The surface this binder covers on human deoxycytidylate deaminase, the enzyme that converts dCMP to dUMP, is a patchwork of greasy and charged spots. One part is the target's N-terminal helix, where L2, L6 and A16 sit among the charged residues K3, R7, D10 and D13. Beside it lies a loop with P22, S23 and K25. The C-terminal helix adds L142 and L146, flanked by the acids E143 and D147. A53, D54 and A57 form a smaller patch, and T89, H111 and D114 come in from other loops.

Target sequence: MLKWHLRFLDLADHVAQWSKDPSTKVGCVLVNDDRQVVGMGYNGFPRGVEDGADRYADRSIKYPMVVHAEANAILNAVGTTRGTIAYVTHHPCADCMGLLIQAGIRSIITHRPDEGLAARFCDSFAITKTMGTESGVPVTFLEDLLDG

The binder is a 66-residue minibinder, and most of its contacts come from its second helix. The first helix and the N-terminal tail add several charged pairings.

Starting binder sequence: DPEYRRRYRQIRRQLRRYRRLLAYYGRLLRSGGGSDVEVRAEYAQYRWYVRRALRRLRIYRRAIRQ

In silico complex, binder last:
């Protein structure tokens, strides 16, 4: 399993590179039991919305315009998302965790946030963990799987 | 696993390339060349690529040691 988790999280990292946000690049891939990618997404403005550097530099415009990678992966999916594993490059916030649970995601593999990110978003990440525990949808850090 | 070693080497090559571009855009910012917004965006992007590459190297190094 570790080899495949590395492969799919690497793929999510690659998808993240497609984001036009120069400082915040998130990728998400949804994978079923047959190791098929049924959906993928990165953070960005909706299709047809102008996505120039000026808008990404202005938080008052960027934050309301951006669609998160997790949401895009679910919305872009072909076939069912139920029972899939979500490989997400960044710890999901509570809002995105709700979407993942409602989409029927079975489990989430992600990277552990660094100390700065964890401090800034500790409340949202704590809520995400609570939702995961209560829904039976675990959030697992790839870094914890390397301890063996 | 030879796949982990191969990926590790590939990431090292990418990191060297990204560091050169990050240094280039850093110099451009200091010289005032190009559009401030676009140059800042390119600099931030290559900074992100460097940080991502460093994280992936740590992961694959640990995976190789298993």
């Amino acid at each position: 399993m570790l080899k495949w988790h590395l492969r799919f999280l690497d793929l999510a990292d690659h998808v993240a590179q497609w984001s036009k946000d120069p400082s915040t690049k998130v990728g998400c891939v949804l994978v079923n039991d047959d190791r098929q990618v049924v959906g993928m997404g990165y953070n960005g403005f909706p299709r047809g919305v102008e996505d120039g550097a000026d808008r990404y530099a202005d938080r008052s415009i960027k934050y309301p315009m951006v669609v998160h990678a997790e949401a895009n992966a679910i919305l872009n999916a072909v076939g069912t998302t139920r029972g899939t594993i979500a490989y997400v490059t960044h710890h999901p916030c509570a809002d995105c965790m709700g979407l993942l649970i409602q989409a029927g995601i079975r489990s989430i593999i992600t990277h552990r946030p660094d100390e700065g990110l964890a401090a800034r978003f500790c409340d949202s990440f704590a809520i995400t963990k609570t939702m995961g525990t209560e829904s039976g949808v675990p959030v697992t850090f790839l870094e914890d799987l390397l301890d063996g | 696993d030879p796949e982990y070693r191969r990926r590790y080497r590939q990431i090292r090559r990418q990191l060297r390339r990204y560091r050169r571009l990050l240094a280039y855009y850093g110099r451009l910012l200091r010289s005032g060349g190009g559009s401030d917004v676009e140059v800042r965006a390119e600099y931030a992007q290559y900074r992100w690529y460097v940080r991502r590459a460093l994280r992936r190297l740590r992961i694959y190094r640990r995976a190789i040691r298993q």

Each variant below was built on the incumbent, meaning the best design up to that point. All the structures and outcomes here are computed, and nobody has checked them at the bench.

## Variant 1: R56Q

If we introduced R56Q, what we saw was predicted binding that held about steady, so the starting design stayed the incumbent. Position 56 is on helix 2, facing the target's acidic D10 and D13. R56 had formed a salt bridge with D10, while Q56 only came near the two acids without a firm contact. The lost charge pairing may have mattered little because the binder's own R7 also forms a salt bridge with D10.

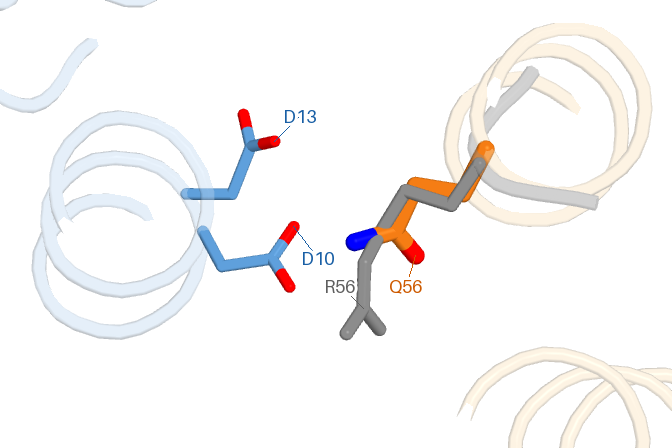
Close-up of R56Q near target residues D10 and D13, with the old side chain in gray, the new one in orange and the target's residues in blue. Dashes in these pictures mark polar contacts in a single prediction; some don't hold up in repeat predictions, and the text doesn't count them.

## Variant 2: Q45N

Predicted affinity of the binder for the target following Q45N, with the incumbent as reference, increased, and N45 was carried forward. This helix 2 residue lies over the target's P22 loop. Q45 had packed on P22 and K25, hydrogen-bonded to K25, and shared a backbone-to-backbone hydrogen bond with P22. N45 kept the packing and the hydrogen bond to K25, but both P22 contacts dropped out of the model. Asparagine carries the same amide on a shorter side chain, which fits the K25 contacts surviving. The contacts do not explain why the prediction improved.

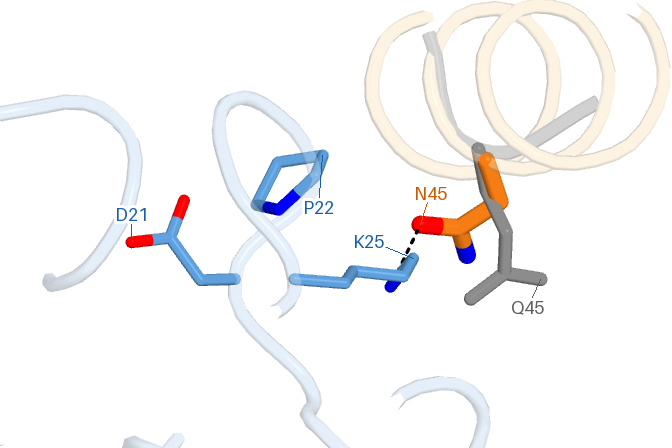
Close-up of Q45N with target residues D21, P22 and K25.

## Variant 3: I59L

I59L made predicted binding weaker, and the incumbent stayed as it was. I59 sits on helix 2 against the target's C-terminal helix, where it packed on L142 and L146. L59 still packed on L146, but it touched E143 in place of L142. Nearby, the binder's R52 gave up its packing on D13 and gained a hydrogen bond to the backbone of T89. Leucine is the same size as isoleucine but branches differently, so the likely cost was trading a greasy neighbor for a charged one.

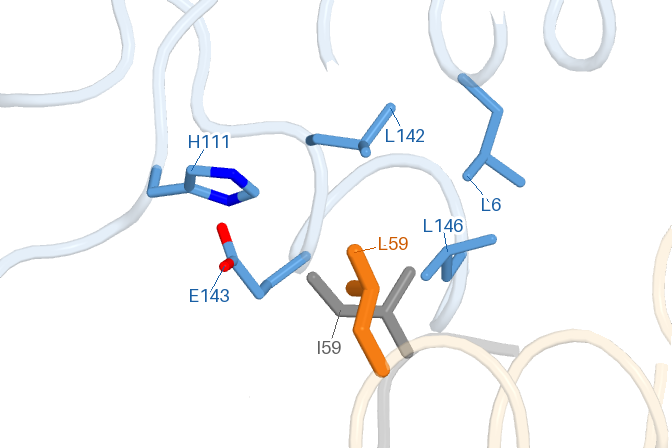
Close-up of I59L with target residues L6, H111, L142, E143 and L146.

## Variant 4: R55L + Y60F

If we introduced R55L + Y60F, what we saw was far looser predicted binding, and neither edit was kept. Both positions are on helix 2, above the target's N-terminal helix. In the incumbent, R55 formed a salt bridge with D13 and packed on H111, while Y60 hydrogen-bonded to D10 and packed on it. With both edits in place, the model could no longer settle on how the binder docks, so there are no new contacts to read. Each edit removed a polar group that had faced an acid, which may be the trouble, but this pair cannot say which edit did the harm.

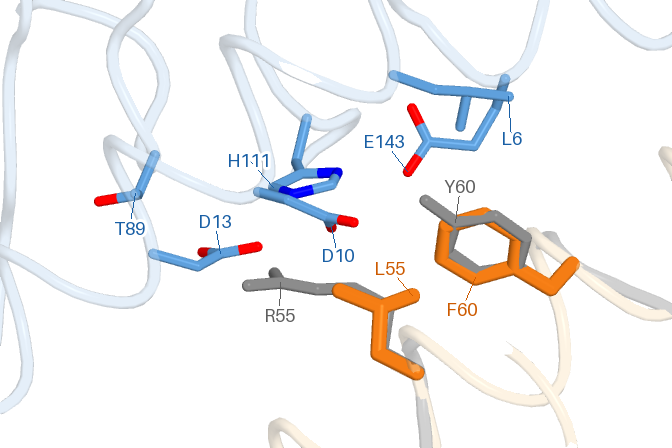
Close-up of R55L + Y60F, laid onto the earlier design's pose, with target residues L6, D10, D13, T89, H111 and E143.

## Variant 5: A41E

Predicted affinity following A41E, with the incumbent as reference, decreased sharply, and A41 was retained. This small helix 2 residue had rested against the target's P22. Once glutamate replaced it, the predicted complex lost its definition, and E41 could not be assigned a reliable partner. A likely reason is size and charge: a long, negatively charged side chain had to fit where a methyl group had sat against a proline.

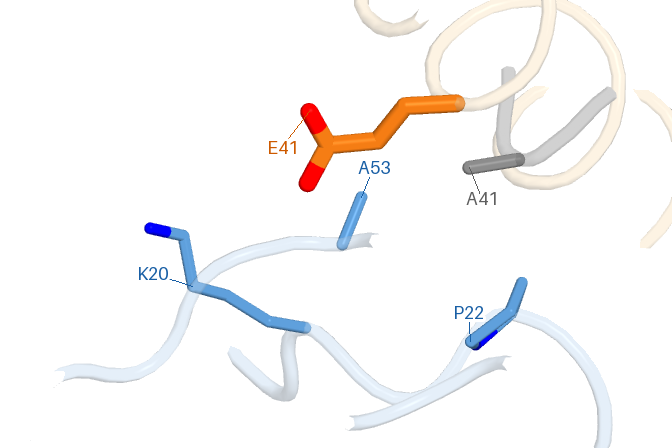
Close-up of A41E with target residues K20, P22 and A53.

## Variant 6: R62L

R62L made predicted binding no different, give or take, and the incumbent was left unchanged. R62, toward the end of helix 2, had done three things at the target's C-terminal helix: it hydrogen-bonded to the backbone of E143, packed on L146 and formed a salt bridge with D147. L62 kept only the packing on L146. Elsewhere, the binder's R65 picked up a salt bridge with D147, E3 gained one with K3, and I59 came to rest on E143, while Y49 lost its hydrogen bond to the backbone of Q17. The new pairing from R65 may have made up for the charge lost at 62.

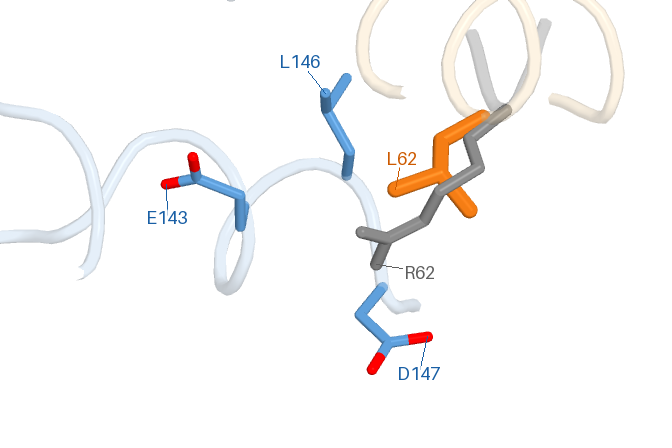
Close-up of R62L with target residues E143, L146 and D147.

## Variant 7: Y60K

If we introduced Y60K, what we saw was much looser predicted binding, and Y60 stayed. Y60 had both packed on the target's D10 and hydrogen-bonded to it. On paper, a lysine facing an aspartate looks reasonable, yet the model lost confidence in the whole arrangement. The inference is that a positive charge did not make up for the missing aromatic ring.

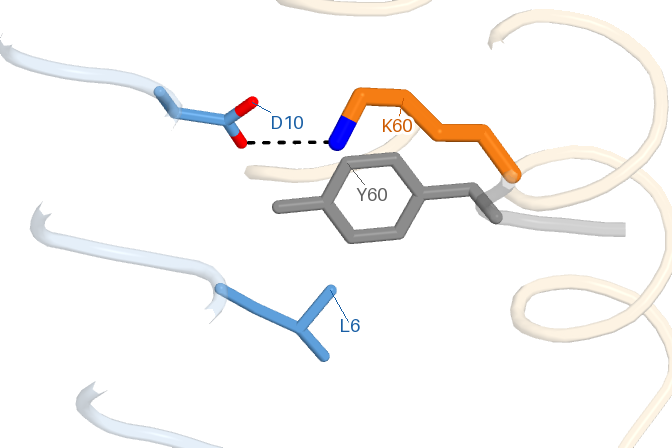
Close-up of Y60K with target residues L6 and D10.

## Variant 8: I59E + R62Q

Predicted affinity following I59E + R62Q, with the incumbent as reference, fell a long way, and both edits were dropped. I59 had packed on L142 and L146, and R62 had held E143, L146 and D147. Neither replacement could be placed reliably. A negative charge among leucines, with E143 close by, is a plausible culprit. Still, the two edits came together, and R62Q was not tested alone.

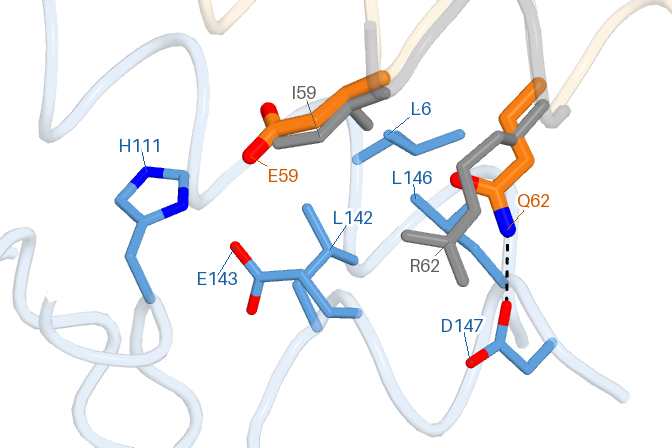
Close-up of I59E + R62Q with target residues L6, H111, L142, E143, L146 and D147.

## Variant 9: I59M + Y60R

I59M + Y60R made predicted binding far weaker, so the incumbent carried on. These neighbors on helix 2 had covered L142 and L146 (I59) and D10 (Y60). The variant gave no dependable docked model, hence no new contacts. Y60K had already failed alone, so another basic residue at 60 is a reasonable suspect, but the share owed to M59 is unknown.

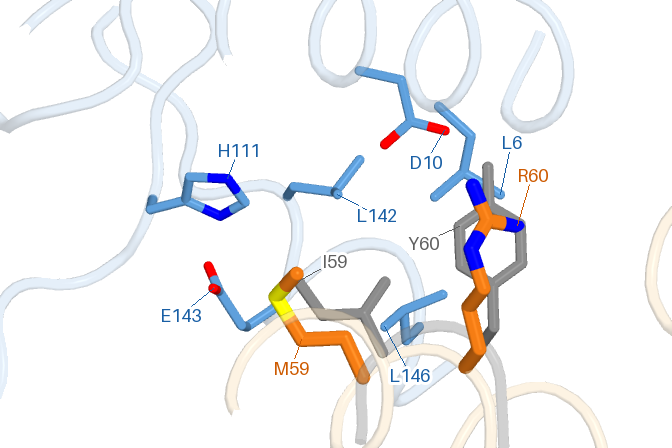
Close-up of I59M + Y60R, laid onto the earlier design's pose, with target residues L6, D10, H111, L142, E143 and L146.

## Variant 10: I59K

If we introduced I59K, what we saw was again far looser predicted binding, and I59 was kept. Here position 59 changed alone. Its packing on L142 and L146 gave way to a model too uncertain to interpret. Lysine could in principle have paired with the nearby E143, but burying a charge against two leucines probably cost more.

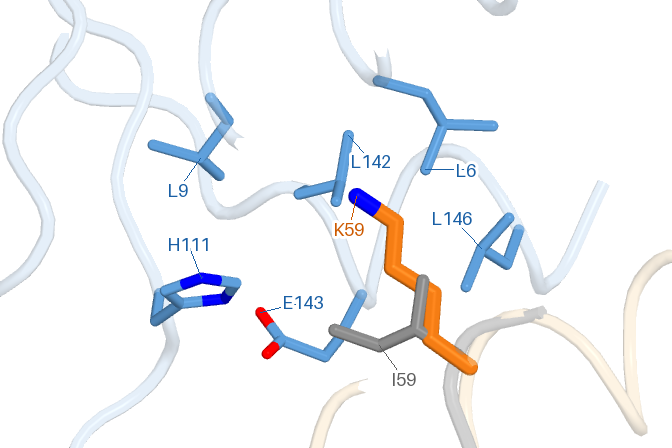
Close-up of I59K, laid onto the earlier design's pose, with target residues L6, L9, H111, L142, E143 and L146.

## Variant 11: E3D

Predicted affinity following E3D, with the incumbent as reference, dropped steeply, and the edit was not adopted. E3 sits at the start of helix 1, where it formed a salt bridge with the target's R7. Aspartate has the same charge, but the docked arrangement became unreliable. Its side chain is one carbon shorter, so it may not have reached the arginine.

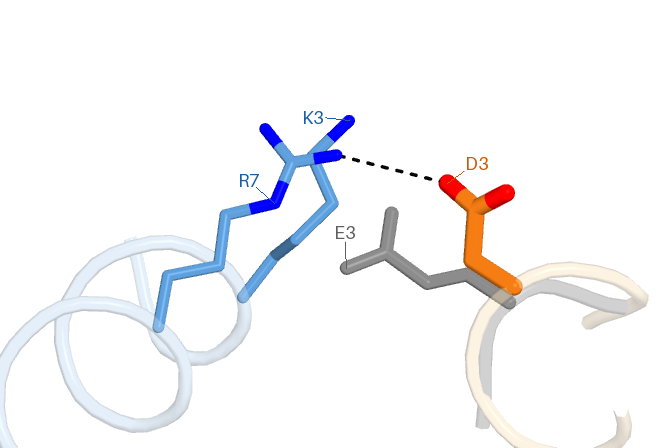
Close-up of E3D with target residues K3 and R7.

## Variant 12: Y60F

Y60F made predicted binding weaker, though the complex still held together, and the incumbent stood. F60 packed on the target's L6 and D10, but the hydrogen bond to D10 was gone. Contacts also slipped elsewhere: A41 came off P22, N45 off K25 and I59 off L142, while E3 gained a salt bridge with K3. Since phenylalanine lacks only the hydroxyl, that group seems to have been worth keeping. The milder loss here also suggests that R55L added to the damage in the earlier pair.

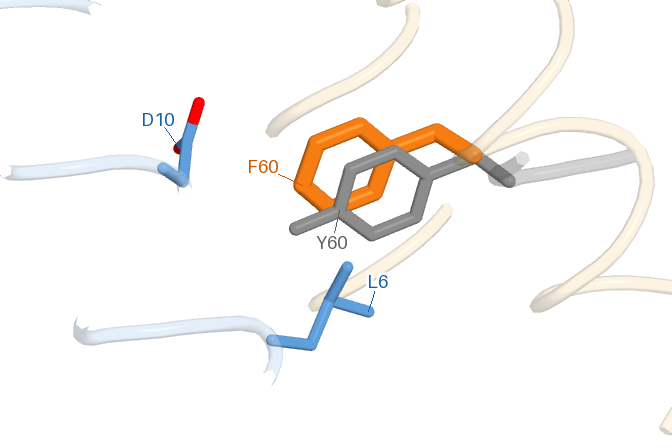
Close-up of Y60F with target residues L6 and D10.

## Variant 13: D1N

If we introduced D1N, what we saw was far looser predicted binding, and D1 remained. D1 is in the N-terminal tail, where it formed a salt bridge with the target's K3. N1 made no lasting contact with the target. Asparagine is nearly the same size but neutral, so the lost charge is the likely reason, although one contact hardly accounts for so large a drop.

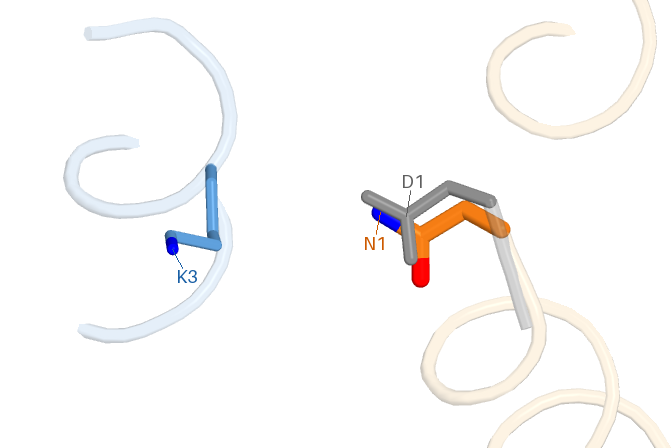
Close-up of D1N with target residue K3.

## Variant 14: E3M + Y60V

Predicted affinity following E3M + Y60V, with the incumbent as reference, decreased greatly, and neither edit went forward. E3 had paired with the target's R7, and Y60 had held D10. Afterward the model offered no trustworthy placement for either new side chain. Both edits swapped a polar partner of a charged residue for a purely greasy one, a poor match in principle. Their separate contributions remain unknown.

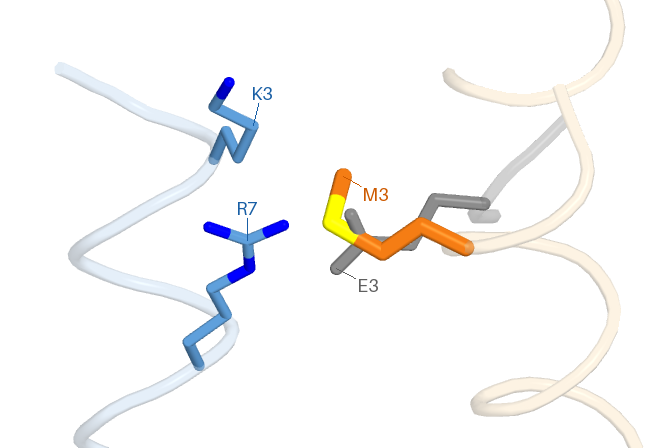
Close-up of E3M with target residues K3 and R7.

## Variant 15: Y49H

Y49H made predicted binding stronger, and H49 joined N45 in the new incumbent. On helix 2, Y49 had packed on the target's Q17 and K25 and hydrogen-bonded to the backbone of Q17. H49 kept only the packing on Q17. Its neighbors shifted: A44 now packed on S23, and N45 regained the backbone-to-backbone hydrogen bond with P22 while losing its packing on K25. The smaller ring may have let these neighbors settle against the loop.

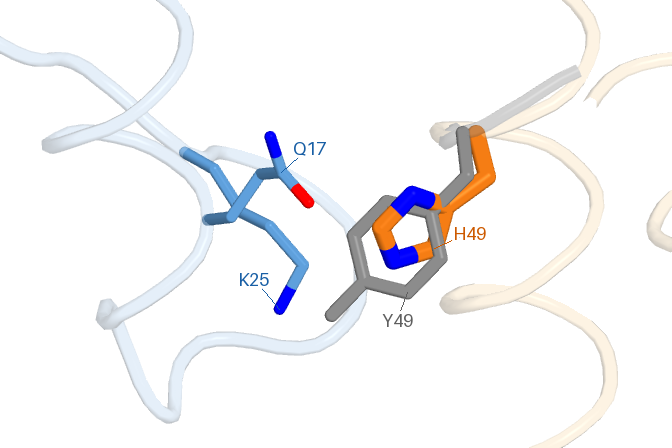
Close-up of Y49H with target residues Q17 and K25.

## Variant 16: E38R + R56Q

If we introduced E38R + R56Q, what we saw was tighter predicted binding, and both edits were carried into the incumbent. E38, on helix 2, had only grazed A53, and R38 made no lasting contact at all. R56 gave up its salt bridge with D10, and Q56 hydrogen-bonded to both D10 and D13. Q66 also gained packing on L146, while R52 lost its packing on D13. Glutamine's polar amide suits the two acids, but R56Q alone had been neutral in the starting design, and E38R was never tried alone, so the gain belongs to the pair.

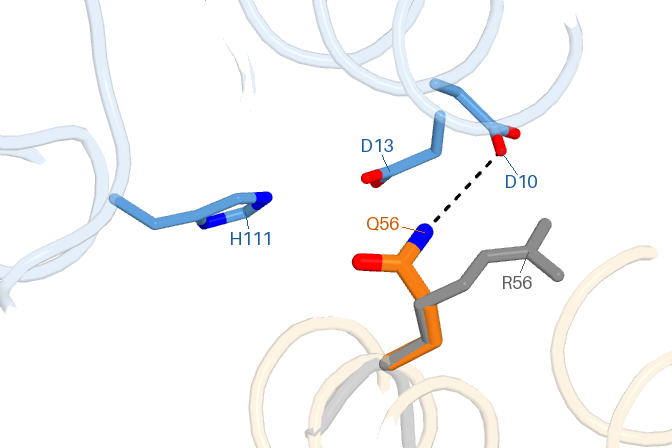
Close-up of R56Q with target residues D10, D13 and H111.

## What this target wants from a binder

The last incumbent was the overall best, with Q45N, Y49H, E38R and R56Q together. It was predicted to bind far better than the starting design, with a confidently modelled interface.

Final binder sequence: DPEYRRRYRQIRRQLRRYRRLLAYYGRLLRSGGGSDVRVRAEYANYRWHVRRALRQLRIYRRAIRQ

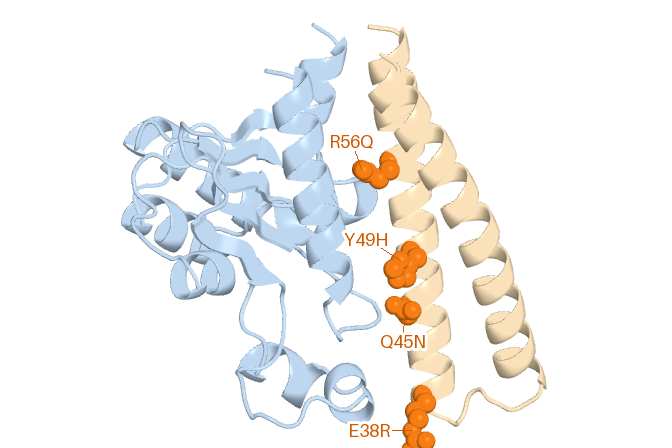
The whole final complex, with the target in pale blue, the binder in pale orange and the side chains that differ from the start as orange spheres.

The predictions favor a greasy, branched side chain at 59, against L142 and L146. Isoleucine did best, leucine was weaker, and lysine failed. Glutamate and methionine failed only alongside other edits. Position 60 wants a tyrosine, whose ring and hydroxyl both seem to count near D10, so basic replacements are best avoided.

At the N-terminus, keep the acids: D1 for K3, and E3, at its full length, for R7. Position 41 should stay small against P22. R55 pairs with D13 and is probably worth keeping, though it was only tested together with Y60F.

Other positions have more room. Asparagine suited 45 and histidine suited 49 beside the P22 loop. Position 56 accepted a neutral glutamine near D10 and D13, and 62 tolerated leucine. E38R helped only as part of a pair, so its own value is still open.